# Sequence variants of a minibinder against a fungal C-type lectin domain-containing protein

The starting design is a 63-residue minibinder that lays its second strand alongside a strand of its target, a C-type lectin domain-containing protein from Sordariomycetes, and rests its helix against a neighbouring target helix.

Target sequence: MLLSITHPGRLLALLLVAHGALAQTTTGIVVMPTPLDWDNAYARCRELGYGMYPVPASPTDAVYDFVKNEPGDRFWITRRRGGSCTFMFKEPGGDLVAEAPCGEPLPAVCKMCSGDPWCP

Starting design: MSRRRITVRAEEEVRRGGELLAVMLFTSTEPEPDTPEEREALIRRIREILRREAERFRRIALQ

The predicted pose of the binder on its target:
């Protein structure tokens, strides 16, 4: 049995199994197709109790299967640096993300918070 | 006997009239169900969670 075999967190996973919740593997993603500036998109995600989607690390991120059927080609995600905000491409040709003025209206992607550092 | 983990995906569109307000995806990685009955129960549970989240979003969007 795969999970009964020595998992470094499995001694502590006996504790985690007793809690069950730490083995949570459940997440929710929301695409909001109405274009909003970054601050309003962030506020809308937060009203749902969600955060903005984290910067994808690779083109295999689950978000890409999600947004491929949605209108738009650029989507606001979590990172803001001054007046520049980060968006993801629907179809990455090379770069997964880029920056645009935070005032530009774009659709956005939220992610359900599950205790992650970016969305406690 | 090895028990694989599977990913269940469920999707719901949130609309007001004909306008698409949001598309919600809910995913859950679970131990593979052993029987068709367990599989159906898992799917129903995931769909119910998504339905509740969609209703919450509609309530907020109507403000």

Binder V23, L25, T27 and T29 form backbone hydrogen bonds with target V31, I29, T27 and T25, respectively. Around this pairing, binder L20 lies against target P33, M24 against target V30, L25 against target I29 and F66, and F26 against target T26 and M112. From the binder helix, E53 hydrogen-bonds to target Y50, while R56, F57 and I60 gather around target L48.

All structures, and all effects of the changes on binding, are computed rather than measured. Each variant alters binder residues in the running best, initially the starting design.

## 1. M24L

M24L, in the pairing strand, is predicted to destabilize the complex. Methionine rests on target V30, whereas the leucine variant cannot be placed reliably. The shorter, branched side chain may fit less readily than flexible methionine, which is retained.

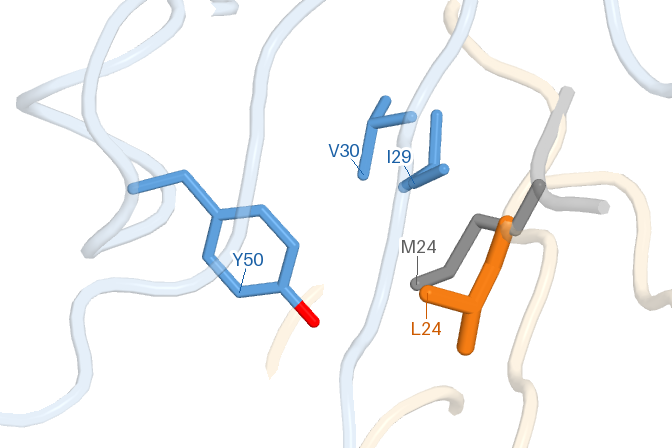
M24L, with the old side chain in gray, the new one in orange, and target I29, V30 and Y50 in blue. The close-ups each come from a single predicted structure, whose polar contacts are dashed; the text counts only contacts that most of the models share.

## 2. V23S

V23S is predicted to stabilize the complex greatly. Both residues pair with the backbone of target V31, but valine merely leans on target E70, while serine hydrogen-bonds to it. A hydroxyl probably suits this acidic neighbour better than methyl groups do. The binder also shifts, bringing its M24 against target M112 and losing the bond from its S28 to target T26. This variant becomes the running best.

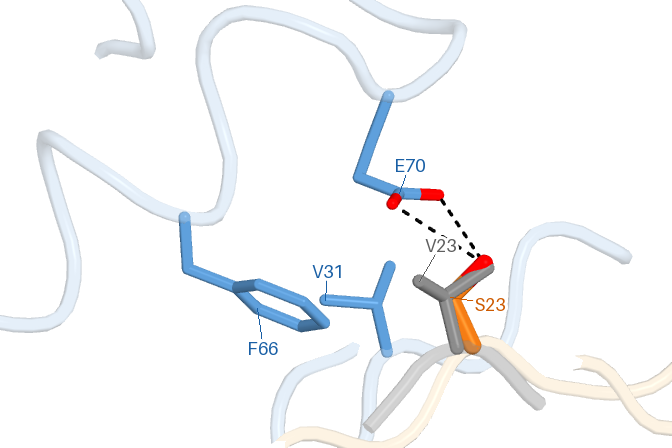
V23S with target V31, F66 and E70.

## 3. L25Y, T27L, T29L

Together, L25Y, T27L and T29L are predicted to destabilize the complex strongly. These strand positions keep their backbone bonds in a shifted pose. Binder Y25 still meets target F66, trades packing on target I29 for V31, and hydrogen-bonds to target E70, while binder L27 reaches target A62 and F66. The added contacts do not explain the decline, and the changes are dropped.

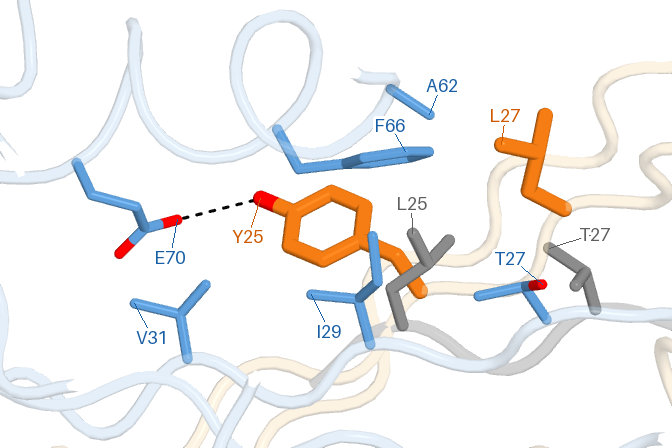
L25Y and T27L with target T27, I29, V31, A62, F66 and E70.

## 4. E11L, S28A, E30N

Combining E11L, S28A and E30N gives a large predicted destabilization. Beforehand, binder E11 in the first strand grazes target F66; in the second, S28 skims target Q24 to T26 and E30 rests on target Q24. The variant has no dependable pose, and the loss cannot be assigned to any one change.

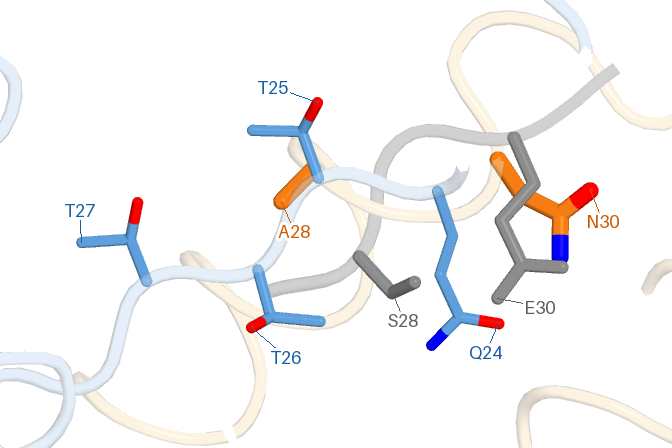
E30N and S28A, overlaid on the earlier pose, with target Q24 to T27.

## 5. S28Q

S28Q is predicted to destabilize the complex markedly. Serine lightly touches target Q24, T25 and T26, and glutamine only brushes the latter two. The binder moves, separating its M24 from target M112 and the side chain of its L25 from target I29. A longer residue here may disturb the seating of the whole strand.

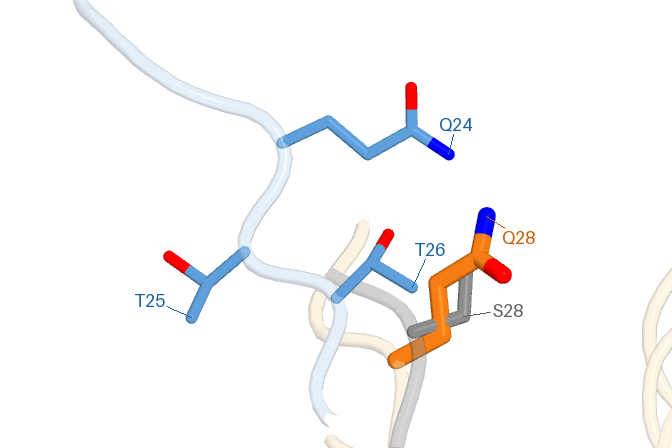
S28Q with target Q24, T25 and T26.

## 6. V14I, E30A, F57I

V14I, E30A and F57I are jointly predicted to stabilize the complex. In the helix, isoleucine keeps phenylalanine's contact with target L48 and adds target Y50, plausibly fitting this hydrophobic patch better. Binder A30 lies on target Q24 as glutamate did, and first-strand position 14 has no persistent target contact with either residue.

Binder S28 gains hydrogen bonds to target Q24, T26 and the T25 backbone, although binder M24, L25 and F26 lose packing on target M112, I29 and T26, respectively. No change can be credited alone, and all three pass into the running best alongside V23S.

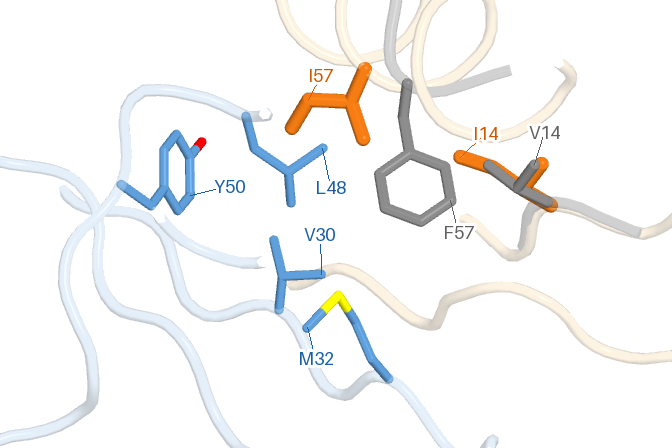
F57I and V14I with target V30, M32, L48 and Y50.

## 7. L21G, S28T, I60L

The variant carrying L21G, S28T and I60L is predicted to destabilize the complex. Binder T28 keeps the hydrogen bond to target T26, but only leans on target Q24 and loses the bond to target T25. Binder L60 holds target L48 but releases E47. Glycine at the peripheral position 21 may loosen the strand. Any of these could outweigh a new bond from the backbone of binder A61 to target R44.

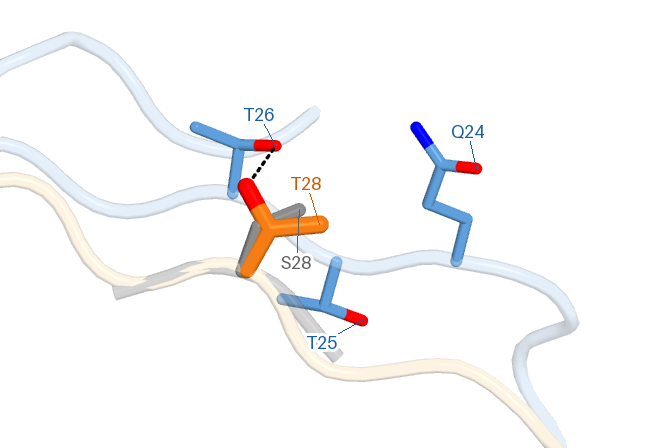
S28T with target Q24, T25 and T26, the old binder overlaid on the new pose.

## 8. L20M, L21A, R45W

L20M, L21A and R45W together are predicted to destabilize the complex substantially. Binder L20 spans target P33 and P71, whereas methionine meets only P71. Position 21 stays marginal, and helix position 45 loses its faint contact with target Q24. The pose shifts and binder M24 leaves target V30, possibly because the strand is less well anchored at the prolines.

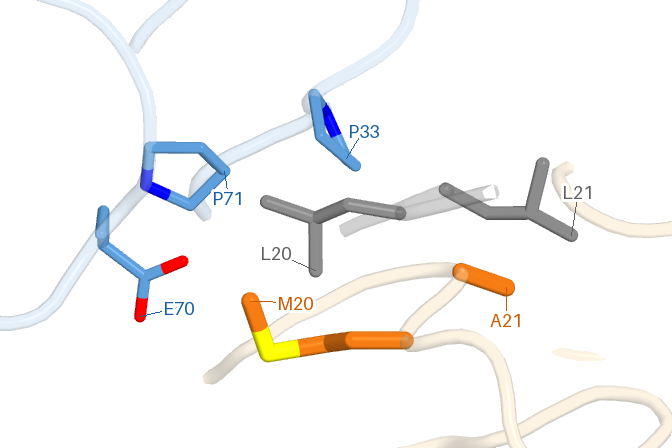
L20M and L21A with target P33, E70 and P71.

## 9. A10L

A10L leaves the predicted stability essentially unchanged. Neither side chain at this first-strand position engages the target consistently, which probably explains the tolerance. Binder M24 loses contact with target V30 at no evident cost. The running best keeps alanine.

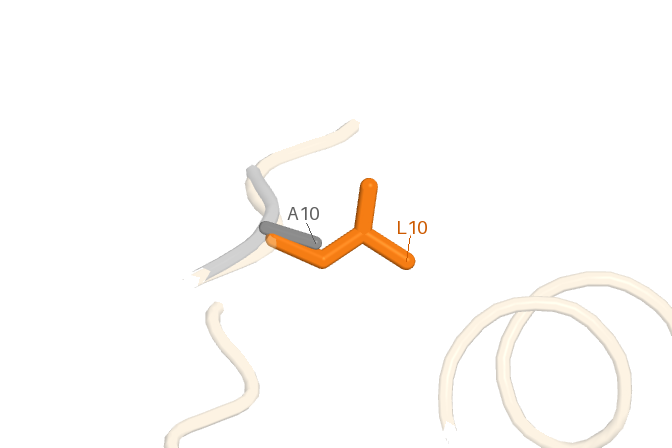
A10L, with no target residue near enough to be drawn.

## 10. I49E

I49E, in the helix, is predicted to destabilize the complex severely. Isoleucine only grazes target Q24, yet the variant has no reliable placement. So slight a contact does not explain the loss; a charge here may instead disrupt the binder's own hydrophobic packing.

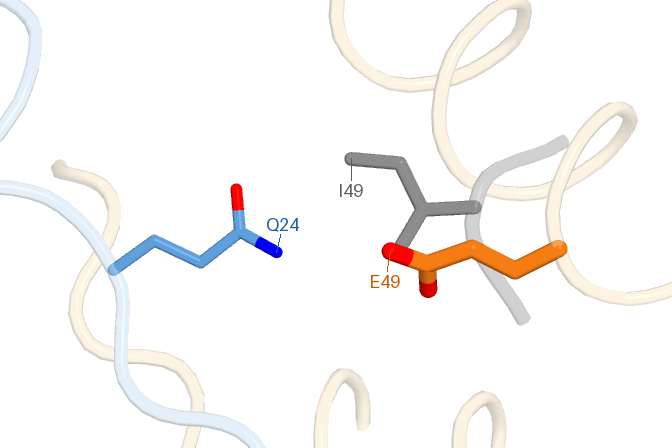
I49E, overlaid on the earlier pose, with target Q24.

## 11. L21K, T27Q, T29Y

With L21K, T27Q and T29Y, the complex is predicted to be about as stable as before. Binder Q27 and Y29 preserve the backbone bonds to target T27 and T25, and K21 stays at the fringe near target M32 and P33. Packing of binder M24 on target V30 and of binder S28 on target T26 lapses, but the intact pairing may suffice. The changes are not carried forward.

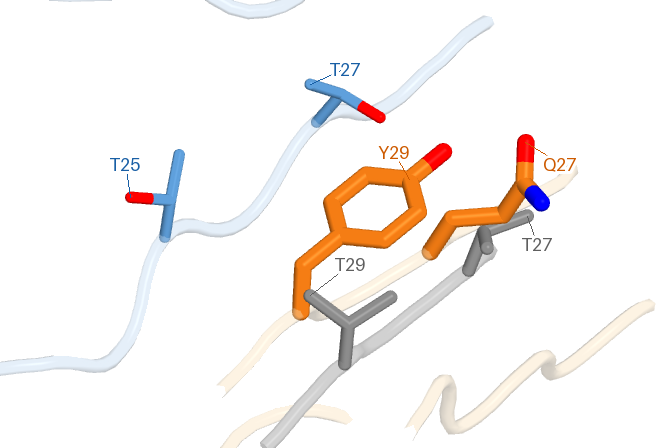
T29Y and T27Q with target T25 and T27.

## 12. L20Y, T27Y, R56W

L20Y, T27Y and R56W in combination are predicted to destabilize the complex greatly. The original residues respectively cover target P33 and P71, pair with target T27, and hydrogen-bond to the backbone of target L48. No trustworthy pose emerges with the aromatic replacements, whose bulk could interfere at any of these sites.

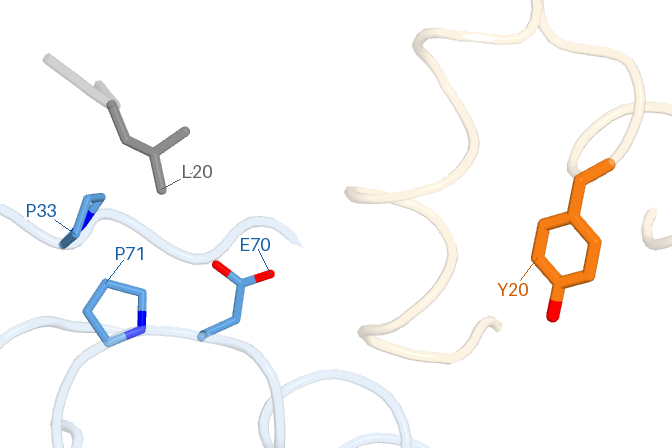
L20Y, overlaid on the earlier pose, with target P33, E70 and P71.

## 13. I60R

I60R brings a large predicted destabilization. Isoleucine sits against E47 and L48 of the target helix, while the arginine variant finds no clear binding mode. Although arginine could in principle pair with that glutamate, the site appears to favor compact hydrophobic packing.

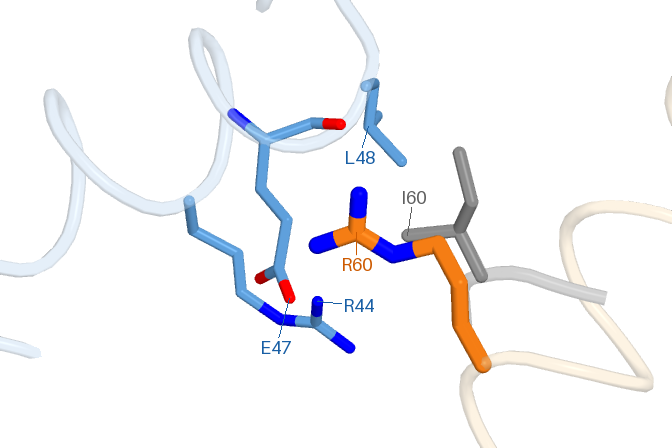
I60R, overlaid on the earlier pose, with target R44, E47 and L48.

## 14. T27Y

T27Y alone is predicted to destabilize the complex strongly. Threonine pairs through its backbone with target T27; with tyrosine the pose is uncertain. This change could thus account for the result of variant 12. Since glutamine is accommodated in variant 11, the rigid ring is a likelier problem than the loss of threonine.

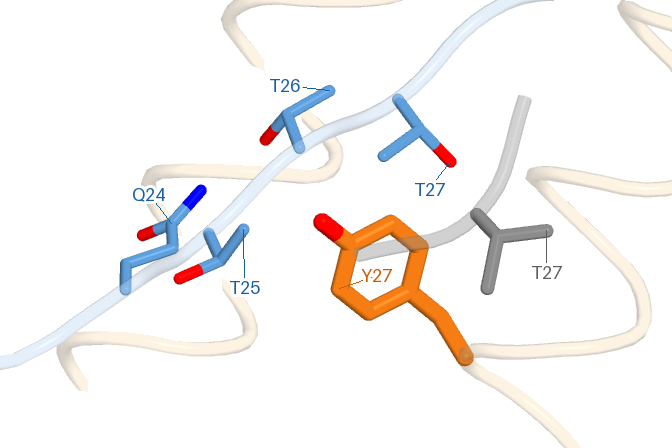
Binder T27Y, overlaid on the earlier pose, with target Q24 to T27.

## 15. L20K, A22L, S28Q

The strand changes L20K, A22L and S28Q are predicted to destabilize the complex sharply, leaving no reliable pose. They put a charge where leucine meets target P33 and P71, add bulk where alanine skims target V30, V31 and P33, and replace the serine bonded to target Q24 to T26. S28Q is unfavorable alone in the earlier background of variant 5, so it may contribute here.

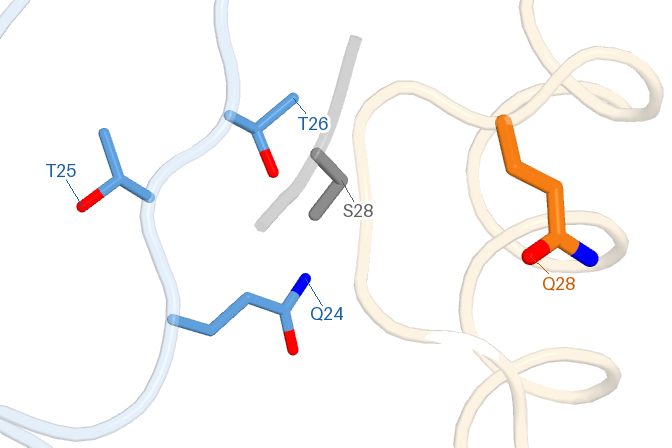
S28Q, overlaid on the earlier pose, with target Q24, T25 and T26.

## 16. T29G

T29G is predicted to destabilize the complex considerably. Threonine pairs with the backbone of target T25, and the glycine variant cannot be positioned with confidence. Glycine can form the same bond, but its flexibility may fray this end of the strand.

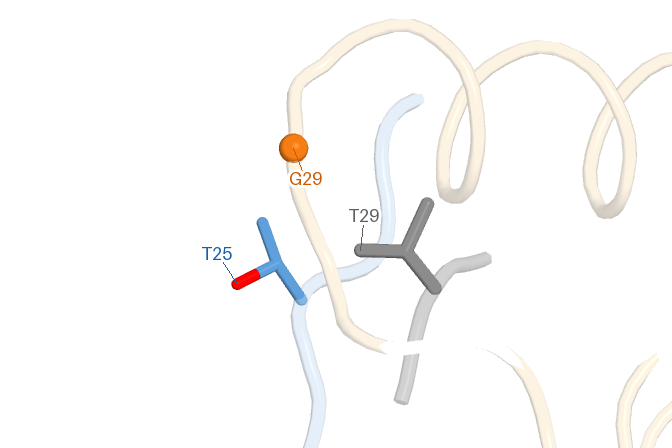
T29G, overlaid on the earlier pose, with target T25.

## 17. I57V

For I57V, the prediction is a much less stable complex. Isoleucine reaches from the helix to target L48 and Y50, whereas valine yields no well-defined pose. Being one carbon smaller, it may leave this patch underfilled.

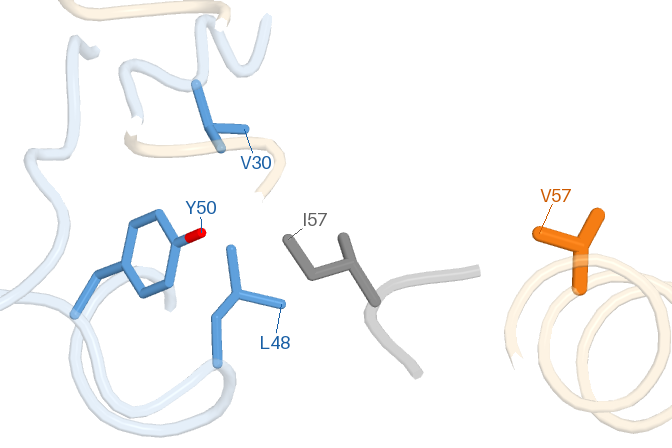
I57V, overlaid on the earlier pose, with target V30, L48 and Y50.

## 18. L25G

L25G is predicted to destabilize the complex severely. Leucine pairs with target I29 through its backbone and covers target F66 with its side chain. The variant has no dependable placement, probably because glycine both removes that hydrophobic contact and slackens the middle of the strand.

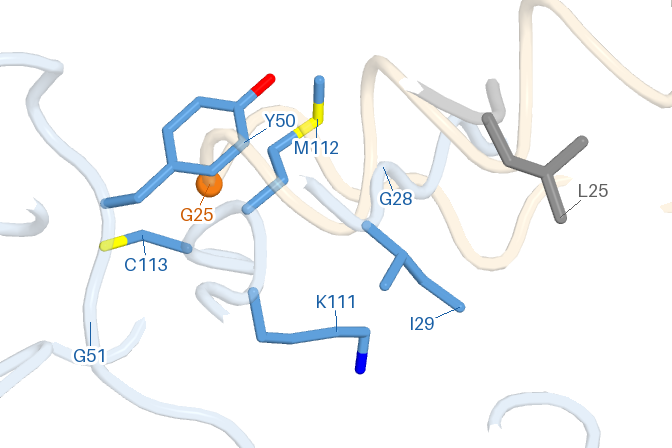
L25G, overlaid on the earlier pose, with target residues including G28, I29, Y50 and M112.

## 19. T29L

T29L is predicted to destabilize the complex greatly. Threonine's backbone pairing with target T25 gives way to an uncertain pose. Size alone cannot be the cause, because tyrosine is accommodated here in variant 11, and the contacts leave the difference unexplained.

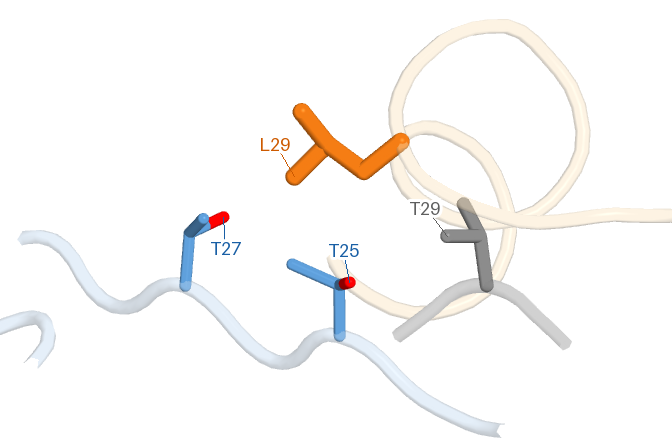
T29L, overlaid on the earlier pose, with target T25 and T27.

## The overall best and what the predictions favor

Variant 6 ranks best overall. It carries V14I, V23S, E30A and F57I, and its confidently modelled complex is predicted to be far more stable than that of the starting design.

Final sequence: MSRRRITVRAEEEIRRGGELLASMLFTSTAPEPDTPEEREALIRRIREILRREAERIRRIALQ

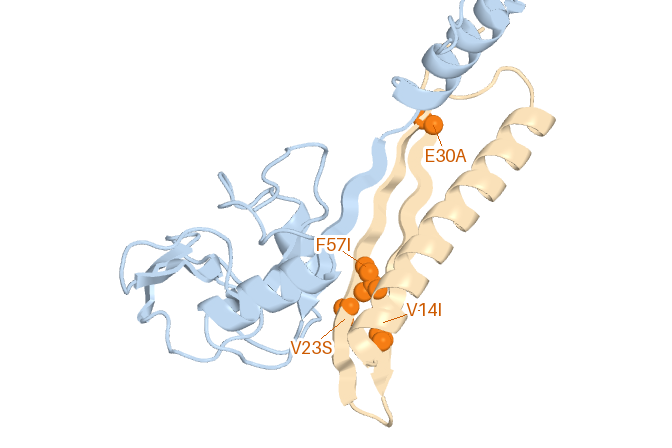
The whole final complex, with the target in pale blue, the binder in pale orange, and side chains that differ from the start as orange spheres.

The predictions favor a binder strand whose positions 23, 25, 27 and 29 pair with the target backbone from V31 to T25. Small hydroxyl side chains suit the polar sites at either end: serine at 23 for target E70, and serine at 28 for target Q24 to T26. Hydrophobic residues complete the strand's interface, with binder L20 on target P33 and P71, M24 on target V30, L25 on target F66, and F26 on target G28 and M112.

On the binder helix, the predictions favor isoleucines at 57 and 60 against the target patch of E47, L48 and Y50. Binder E53 and R56 add hydrogen bonds there, although neither is varied alone.

They disfavor glycine at 25 or 29, leucine at 24 or 29, tyrosine at 27, glutamine at 28, the smaller valine at 57, and the charged replacements I49E and I60R. Threonine remains the best-supported choice at 27 and 29, where the side chain matters even though the modelled contacts run through the backbone.